# Reshaping a nanobody against a bacterial deaminase

The target is 2-iminobutanoate/2-iminopropanoate deaminase from Carnobacteriaceae: MSGYNTVLARNTENAPKSSLSTQSVAFSHYNHLSAQLPLDPATGKMVAGGAKEQAEQCLKNMKAIVESVAHDMDDVVAVTIFLKDSADMAAVDEVYTTFFQNGVPARTTLAVSALPMDALVQIDAVVSNAEGTPPVA

The starting binder is a nanobody: DVQLVESGGGLVQPGGSLRLSCAASESNFSKKARAWYRQGPGEQRELVAVIVSSGRTFYADSVKGRFTISRDNAKNMVYLLMSNLRPEDTAVYYCNRRYRGPWGQGTQVTVSS

Predicted complex (target, then binder):
Amino acid sequence: MSGYNTVLARNTENAPKSSLSTQSVAFSHYNHLSAQLPLDPATGKMVAGGAKEQAEQCLKNMKAIVESVAHDMDDVVAVTIFLKDSADMAAVDEVYTTFFQNGVPARTTLAVSALPMDALVQIDAVVSNAEGTPPVA
Amino acid sequence: DVQLVESGGGLVQPGGSLRLSCAASESNFSKKARAWYRQGPGEQRELVAVIVSSGRTFYADSVKGRFTISRDNAKNMVYLLMSNLRPEDTAVYYCNRRYRGPWGQGTQVTVSS
């Protein structure tokens, strides 16, 4: 049980890094992920295209983080989607369903006045540590 | 329904090796993380090793360097190669999908002289 009482911050080279946040922070039965901007992790730059292409990159970054802590997307329990324009929701949902084919997590969707770097979409998640599985480094 | 069949356990001397196998009967095998767990007498089930869909592996500190998890997506199989076994590795070993799903019956590994 000692693993559940430790705050464990982890980063992977396969997703965008920041000095101001950690990609995944585990405590107790959950991994708390930093919200993903649609940045290419190799270049640090915004991907080209509209909301669909940006959401795809957000979800790819999320998937890389989830796998880096020994989980998969089936372990995502909650998602928040931040949209610059609510008219983009249908385009985002087209790609979203390809990442959650085994059932969808709890979800919140908001329209916001602005996102960092003029992004059209930003997505965060909370991930389960699964039953009886404390986090490992 | 997913069926998980563990095999390959047995009695082995300290320092010995065993290879555990897990057959899974699900269509999305290659897209999901797979794990081995173990449960010793009177103990809680503990995570031993994980392999994610990209092939990256993770190990509990107690087995790192001695155990190797692998998978064969064509055969829907997960393996655990256990080397340099110690008496404290004695347990029932289970494979699972990292979902809250039914556990298989497991396979007993006993390390004793």

Residues are numbered sequentially along each chain, without an antibody numbering scheme. Every structure and binding effect here is a model's prediction, and none is measured.

The site is an acidic stretch of helix and loop. The binder's CDR2 meets target Glu67, Ser68 and Ala70, CDR1 meets Asp72 and Asp74, and CDR3 reaches Ala70, His71, Asp74 and Asn102. Each variant is built on and compared with the reference, the best design so far.

## N28H

Binder Asn28, in CDR1, only grazes target Asn102. What does histidine do here? Computed binding stays about level, and the reference stands. The ring rests against target Gln101, apparently too peripheral a contact to matter alone.

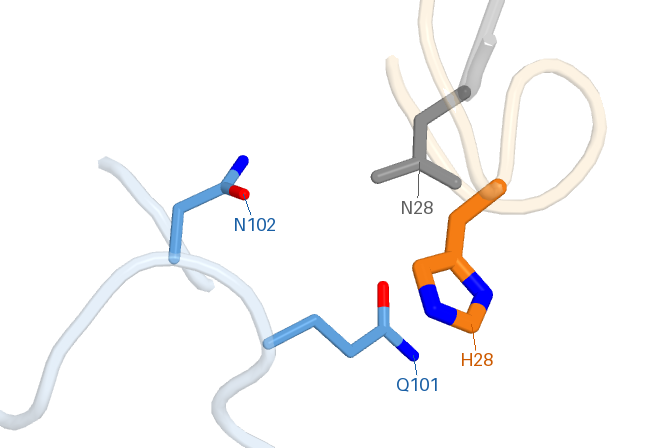
N28H near target Gln101 and Asn102, with the old side chain gray, the new one orange and target residues blue. In every panel, a dashed line is a polar contact in that particular model; the text counts only contacts that most of the models share.

## S53R

Binder Ser53, in CDR2, hydrogen-bonds to target Glu67. How does arginine fare beside that acid? Computed binding goes down sharply, and the model cannot place the binder reliably. The charges are complementary, but a long side chain probably lacks room.

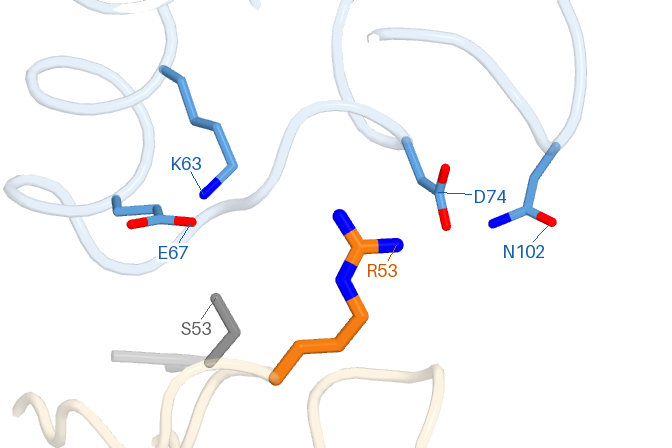
S53R with target Lys63, Glu67, Asp74 and Asn102.

## R98Y

Binder Arg98, in CDR3, hydrogen-bonds to the backbone of target Ala70 and to His71, against which it also lies. Can tyrosine stand in? Computed binding goes far down, with no dependable docking. A rigid, neutral ring presumably cannot reproduce arginine's hydrogen bonds.

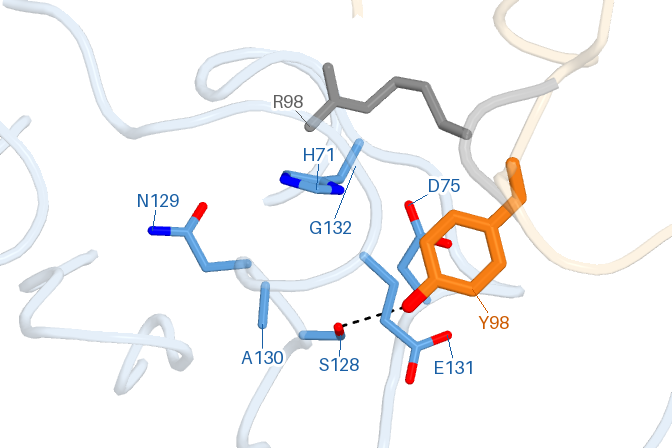
R98Y with target His71, Asp75 and residues Ser128 to Gly132.

## K32L

Binder Lys32, in CDR1, forms a salt bridge with target Asp74. What happens with leucine? Computed binding goes up, and this variant becomes the reference. Leu32 settles against target Gln101, as do binder Asn28 and Lys31, while binder Tyr99 reaches target Pro135. Closer packing of the loop may be worth more than the lost salt bridge.

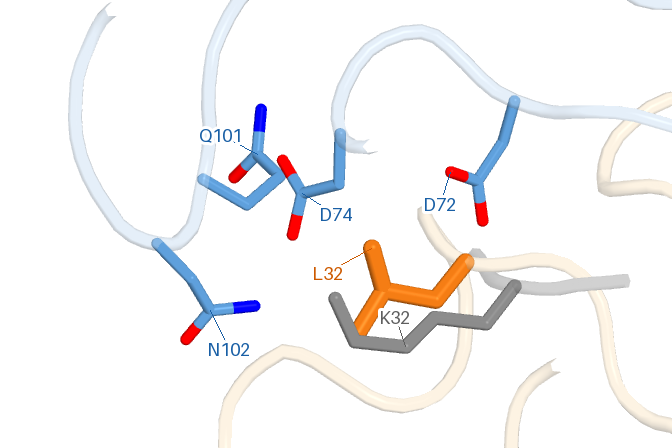
K32L with target Asp72, Asp74, Gln101 and Asn102.

## R98S

In the new reference, binder Arg98 keeps its bonds to target Ala70 and His71 and also pairs with Glu131. Is serine enough? Computed binding goes down steeply, and the binder's placement becomes uncertain. Serine can hydrogen-bond, but is probably too short to span these partners.

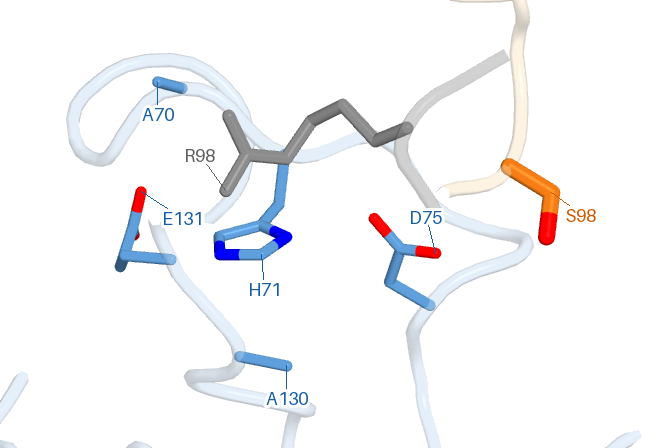
R98S laid onto the earlier design's pose, with target Ala70, His71 and Glu131.

## R98M

What about methionine, long and flexible, for the binder arginine that links target Ala70, His71 and Glu131? Computed binding goes down, so Arg98 stays. Met98 only brushes target Ala70, His71 and Asp75, and binder Tyr99 leaves target Pro135. Length seems to preserve the docking, but cannot replace a charged, hydrogen-bonding tip.

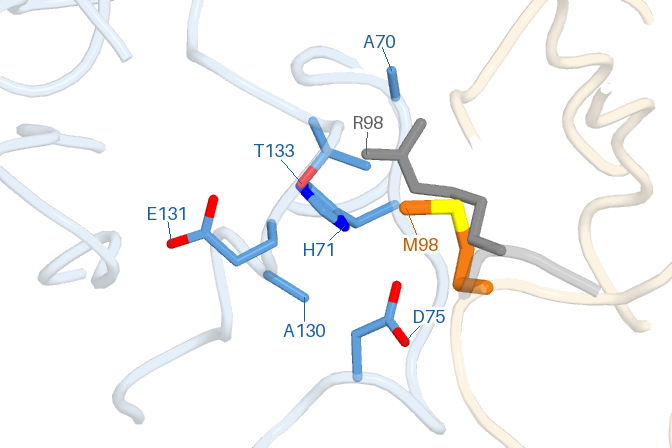
R98M with target Ala70, His71, Asp75 and Glu131.

## S53R again

Binder Ser53 now hydrogen-bonds to both target Lys63 and Glu67. How does arginine do with Leu32 present? Computed binding goes down heavily, and no trustworthy arrangement emerges. Besides crowding the helix, arginine would bring positive charge close to target Lys63.

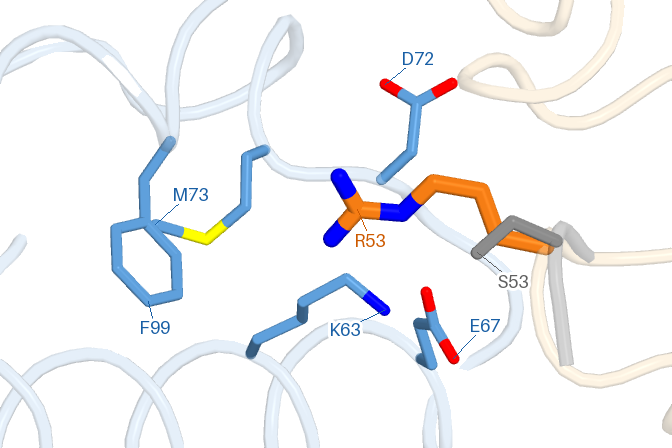
S53R laid onto the earlier design's pose, with target Lys63, Glu67 and Asp72.

## R100P

Binder Arg100, in CDR3, touches target Asp74, hydrogen-bonds to its backbone and forms a salt bridge with Asp75. What does proline change? Computed binding holds roughly steady, and the reference is kept. Pro100 leans on target Gly132, while binder Arg98 loses its pairing with target Glu131. New packing or a stiffer loop may offset the polar losses.

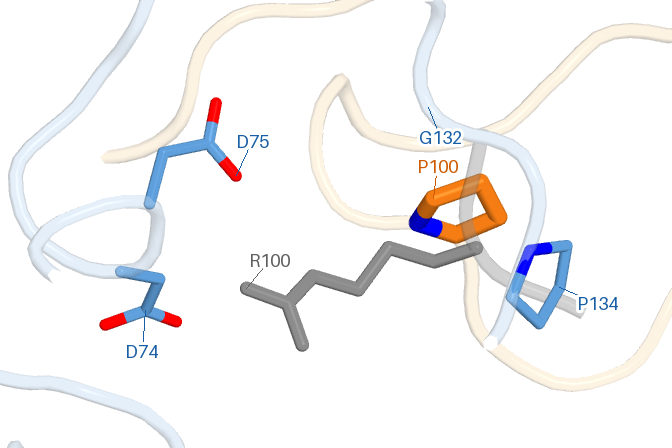
R100P with target Asp74, Asp75, Gly132 and Pro134.

## K31H

Binder Lys31, in CDR1, lies against target Gln101. How does histidine compare? Computed binding goes down, and lysine remains. His31 hardly reaches Gln101, binder Asn28 and Leu32 lose it too, and binder Tyr99 leaves target Pro135. These CDR1 contacts seem to depend on one another.

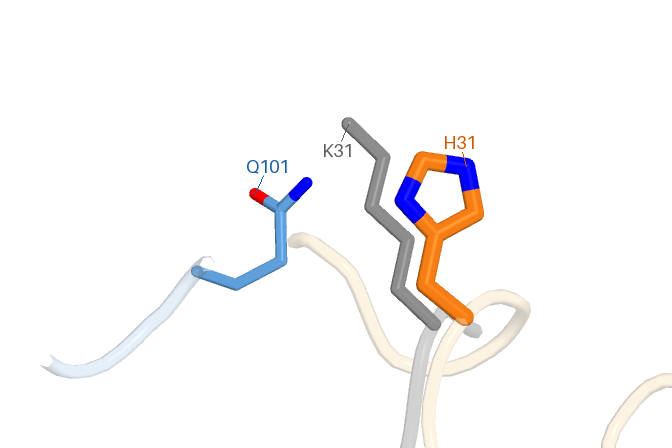
K31H with target Gln101.

## S53Y

Tyrosine shares the hydroxyl group of binder Ser53, which bonds to target Lys63 and Glu67. Can it do the same job? Computed binding goes a long way down, leaving no convincing complex. Since neutral tyrosine fares as poorly as arginine, bulk is the likelier shared problem.

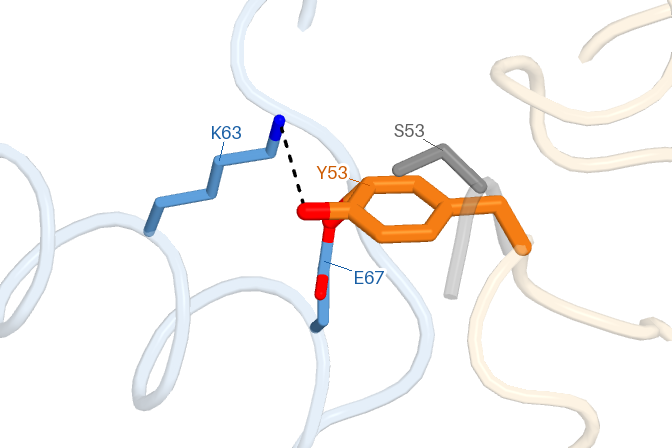
S53Y with target Lys63 and Glu67.

## R56Q

Binder Arg56, in CDR2, has only a faint contact with target Ser68. Does glutamine make a difference? Computed binding goes up, giving a new reference, K32L/R56Q. Gln56 just skims target Glu67 and Ser68. Meanwhile binder Tyr99 loses target Pro135, and binder Arg100 loses its salt bridge to target Asp75. The contacts do not explain the gain.

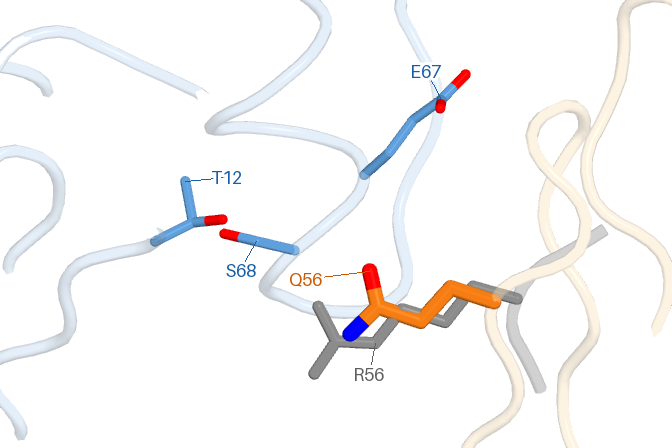
R56Q with target Thr12, Glu67 and Ser68.

## S53R once more

Binder Ser53 still bonds to target Lys63 and Glu67. With nearby binder Arg56 gone, what does arginine do here? Computed binding again goes down sharply, without a settled docking. Repulsion from Arg56 is therefore unlikely to be the cause, and lack of space still fits.

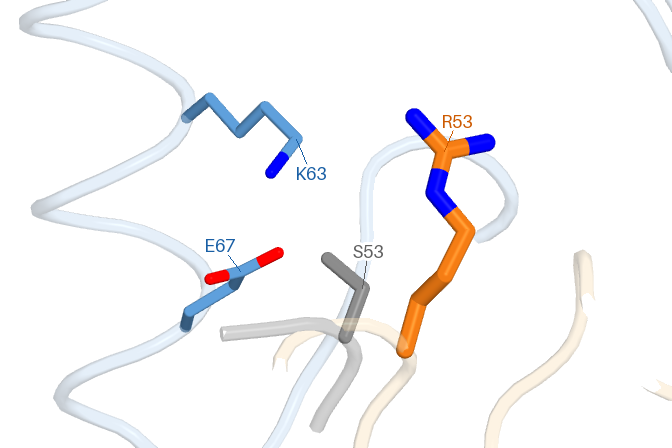
S53R with target Lys63 and Glu67.

## L32P

Binder Leu32 sits against target Gln101. Is proline, also nonpolar, equivalent? Computed binding goes down, so leucine is retained. Pro32 makes only a glancing contact with target Asp72. Binder Lys31 loses target Gln101 and binder Tyr99 loses target His71, although binder Arg100 regains target Asp75. Proline probably lacks the reach and may distort the loop.

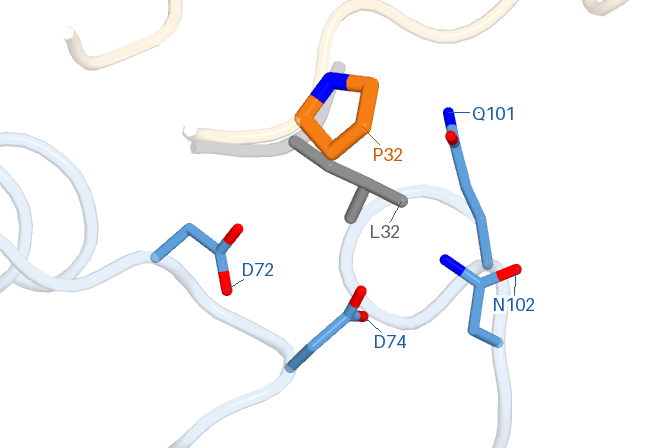
L32P with target Asp72, Asp74, Gln101 and Asn102.

## F58Y

Binder Phe58, in CDR2, covers target Ser68 and Ala70. What does an added hydroxyl bring? Computed binding goes down, and Phe58 stays. Tyr58 keeps those contacts and hydrogen-bonds to the backbone of target Glu67 and Ser68, but binder Val50 loses target Ala70. The new bonds may not repay the disturbed packing and the cost of taking a hydroxyl out of water.

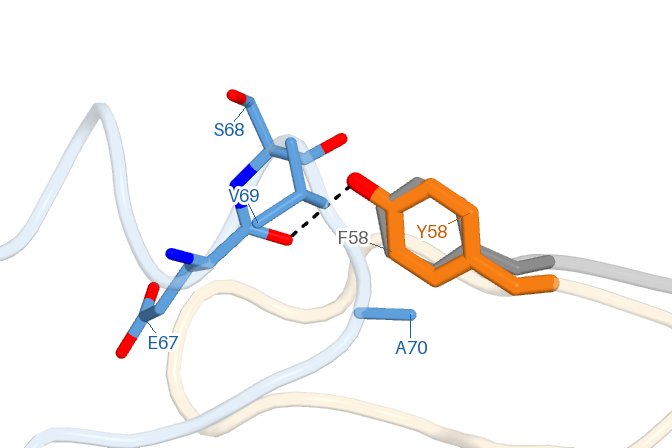
F58Y with target Glu67, Ser68, Val69 and Ala70.

## F58I

Can isoleucine take over from binder Phe58 against target Ser68 and Ala70? Computed binding goes down drastically, and the model finds no secure placement. Both flat rings dock and this branched side chain does not, which suggests that shape matters as well as hydrophobicity.

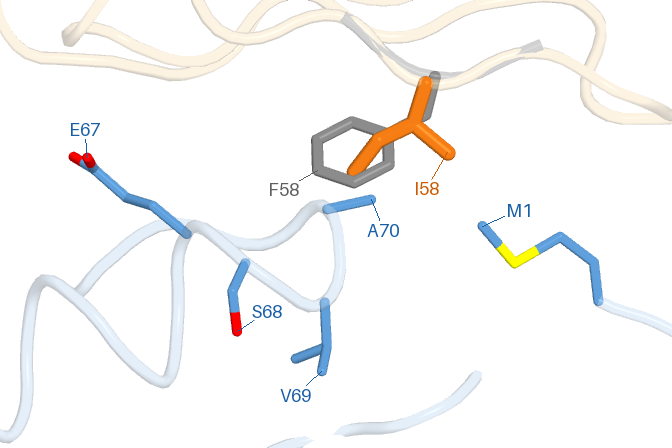
F58I with target Met1 and residues Glu67 to Ala70.

## G101E

Binder Gly101, in CDR3, has no lasting contact with the target. What follows from glutamate here? Computed binding goes up, and the replacement joins the reference. Glu101 makes no consistent contact either, but binder Tyr37 gains a hydrogen bond to target Glu131, and binder Arg100 pairs with target Asp75 again. Binder Tyr99 lets go of target His71 and Ala130. The effect looks indirect, perhaps because replacing flexible glycine reshapes the loop.

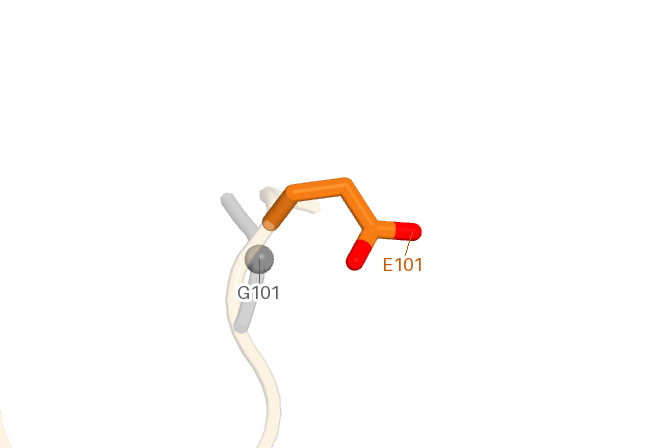
G101E, with no target residue close enough to be drawn.

## R97N

Binder Arg97, in CDR3, forms salt bridges with target Asp72 and Asp74. How does asparagine serve? Computed binding goes down, and the reference is unchanged. Asn97 merely grazes target Asn102. Binder Tyr37, Leu47 and Arg98 lose their contacts with target Glu131, while Tyr37 finds target Thr133, Arg98 finds Asp75 and binder Tyr99 finds Glu131. This reshuffling apparently cannot make up for the missing charge between the aspartates.

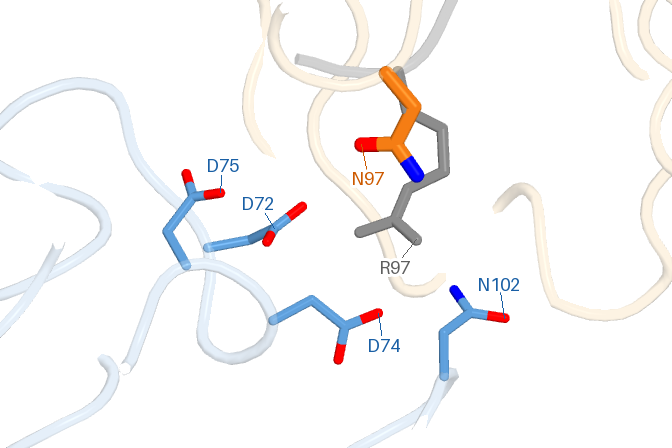
R97N with target Asp72, Asp74, Asp75 and Asn102.

## The resulting design

The best design is K32L/R56Q/G101E, with computed binding far above the start and a confidently modelled interface: DVQLVESGGGLVQPGGSLRLSCAASESNFSKLARAWYRQGPGEQRELVAVIVSSGQTFYADSVKGRFTISRDNAKNMVYLLMSNLRPEDTAVYYCNRRYREPWGQGTQVTVSS

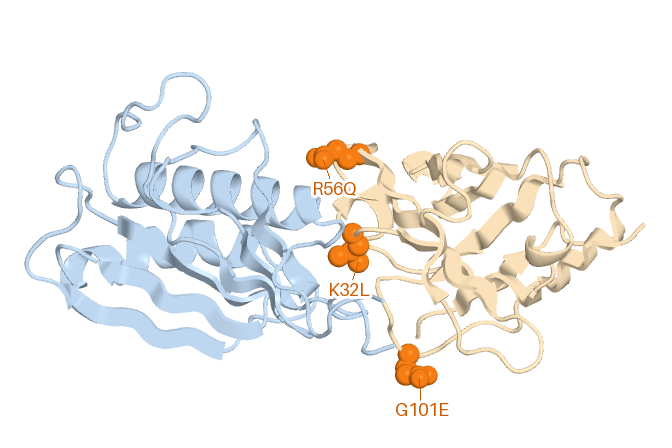
The final complex, with the target pale blue, the binder pale orange and side chains that differ from the start as orange spheres.

## What this target wants

The predictions favor arginine at binder positions 97 and 98. Arg97 pairs with target Asp72 and Asp74, while Arg98 ties together target Ala70, His71 and Glu131. Binder Arg100 also makes polar contacts but appears more replaceable.

Along the target's helix, they favor small, polar binder Ser53 beside target Lys63 and Glu67. The plain aromatic ring of binder Phe58 suits target Ala70, alongside binder Val50 and Val52. In CDR1, Lys31 and Leu32 are preferred against target Gln101. Binder Gln56 and Glu101 improve computed binding with little or no direct contact.

On the binder, the predictions argue against bulk at 53, neutral replacements at 97 or 98, histidine at 31, proline at 32, and tyrosine or isoleucine at 58. Although the site is acidic, positive charge is favored only in particular places: each retained replacement makes the binder less positive.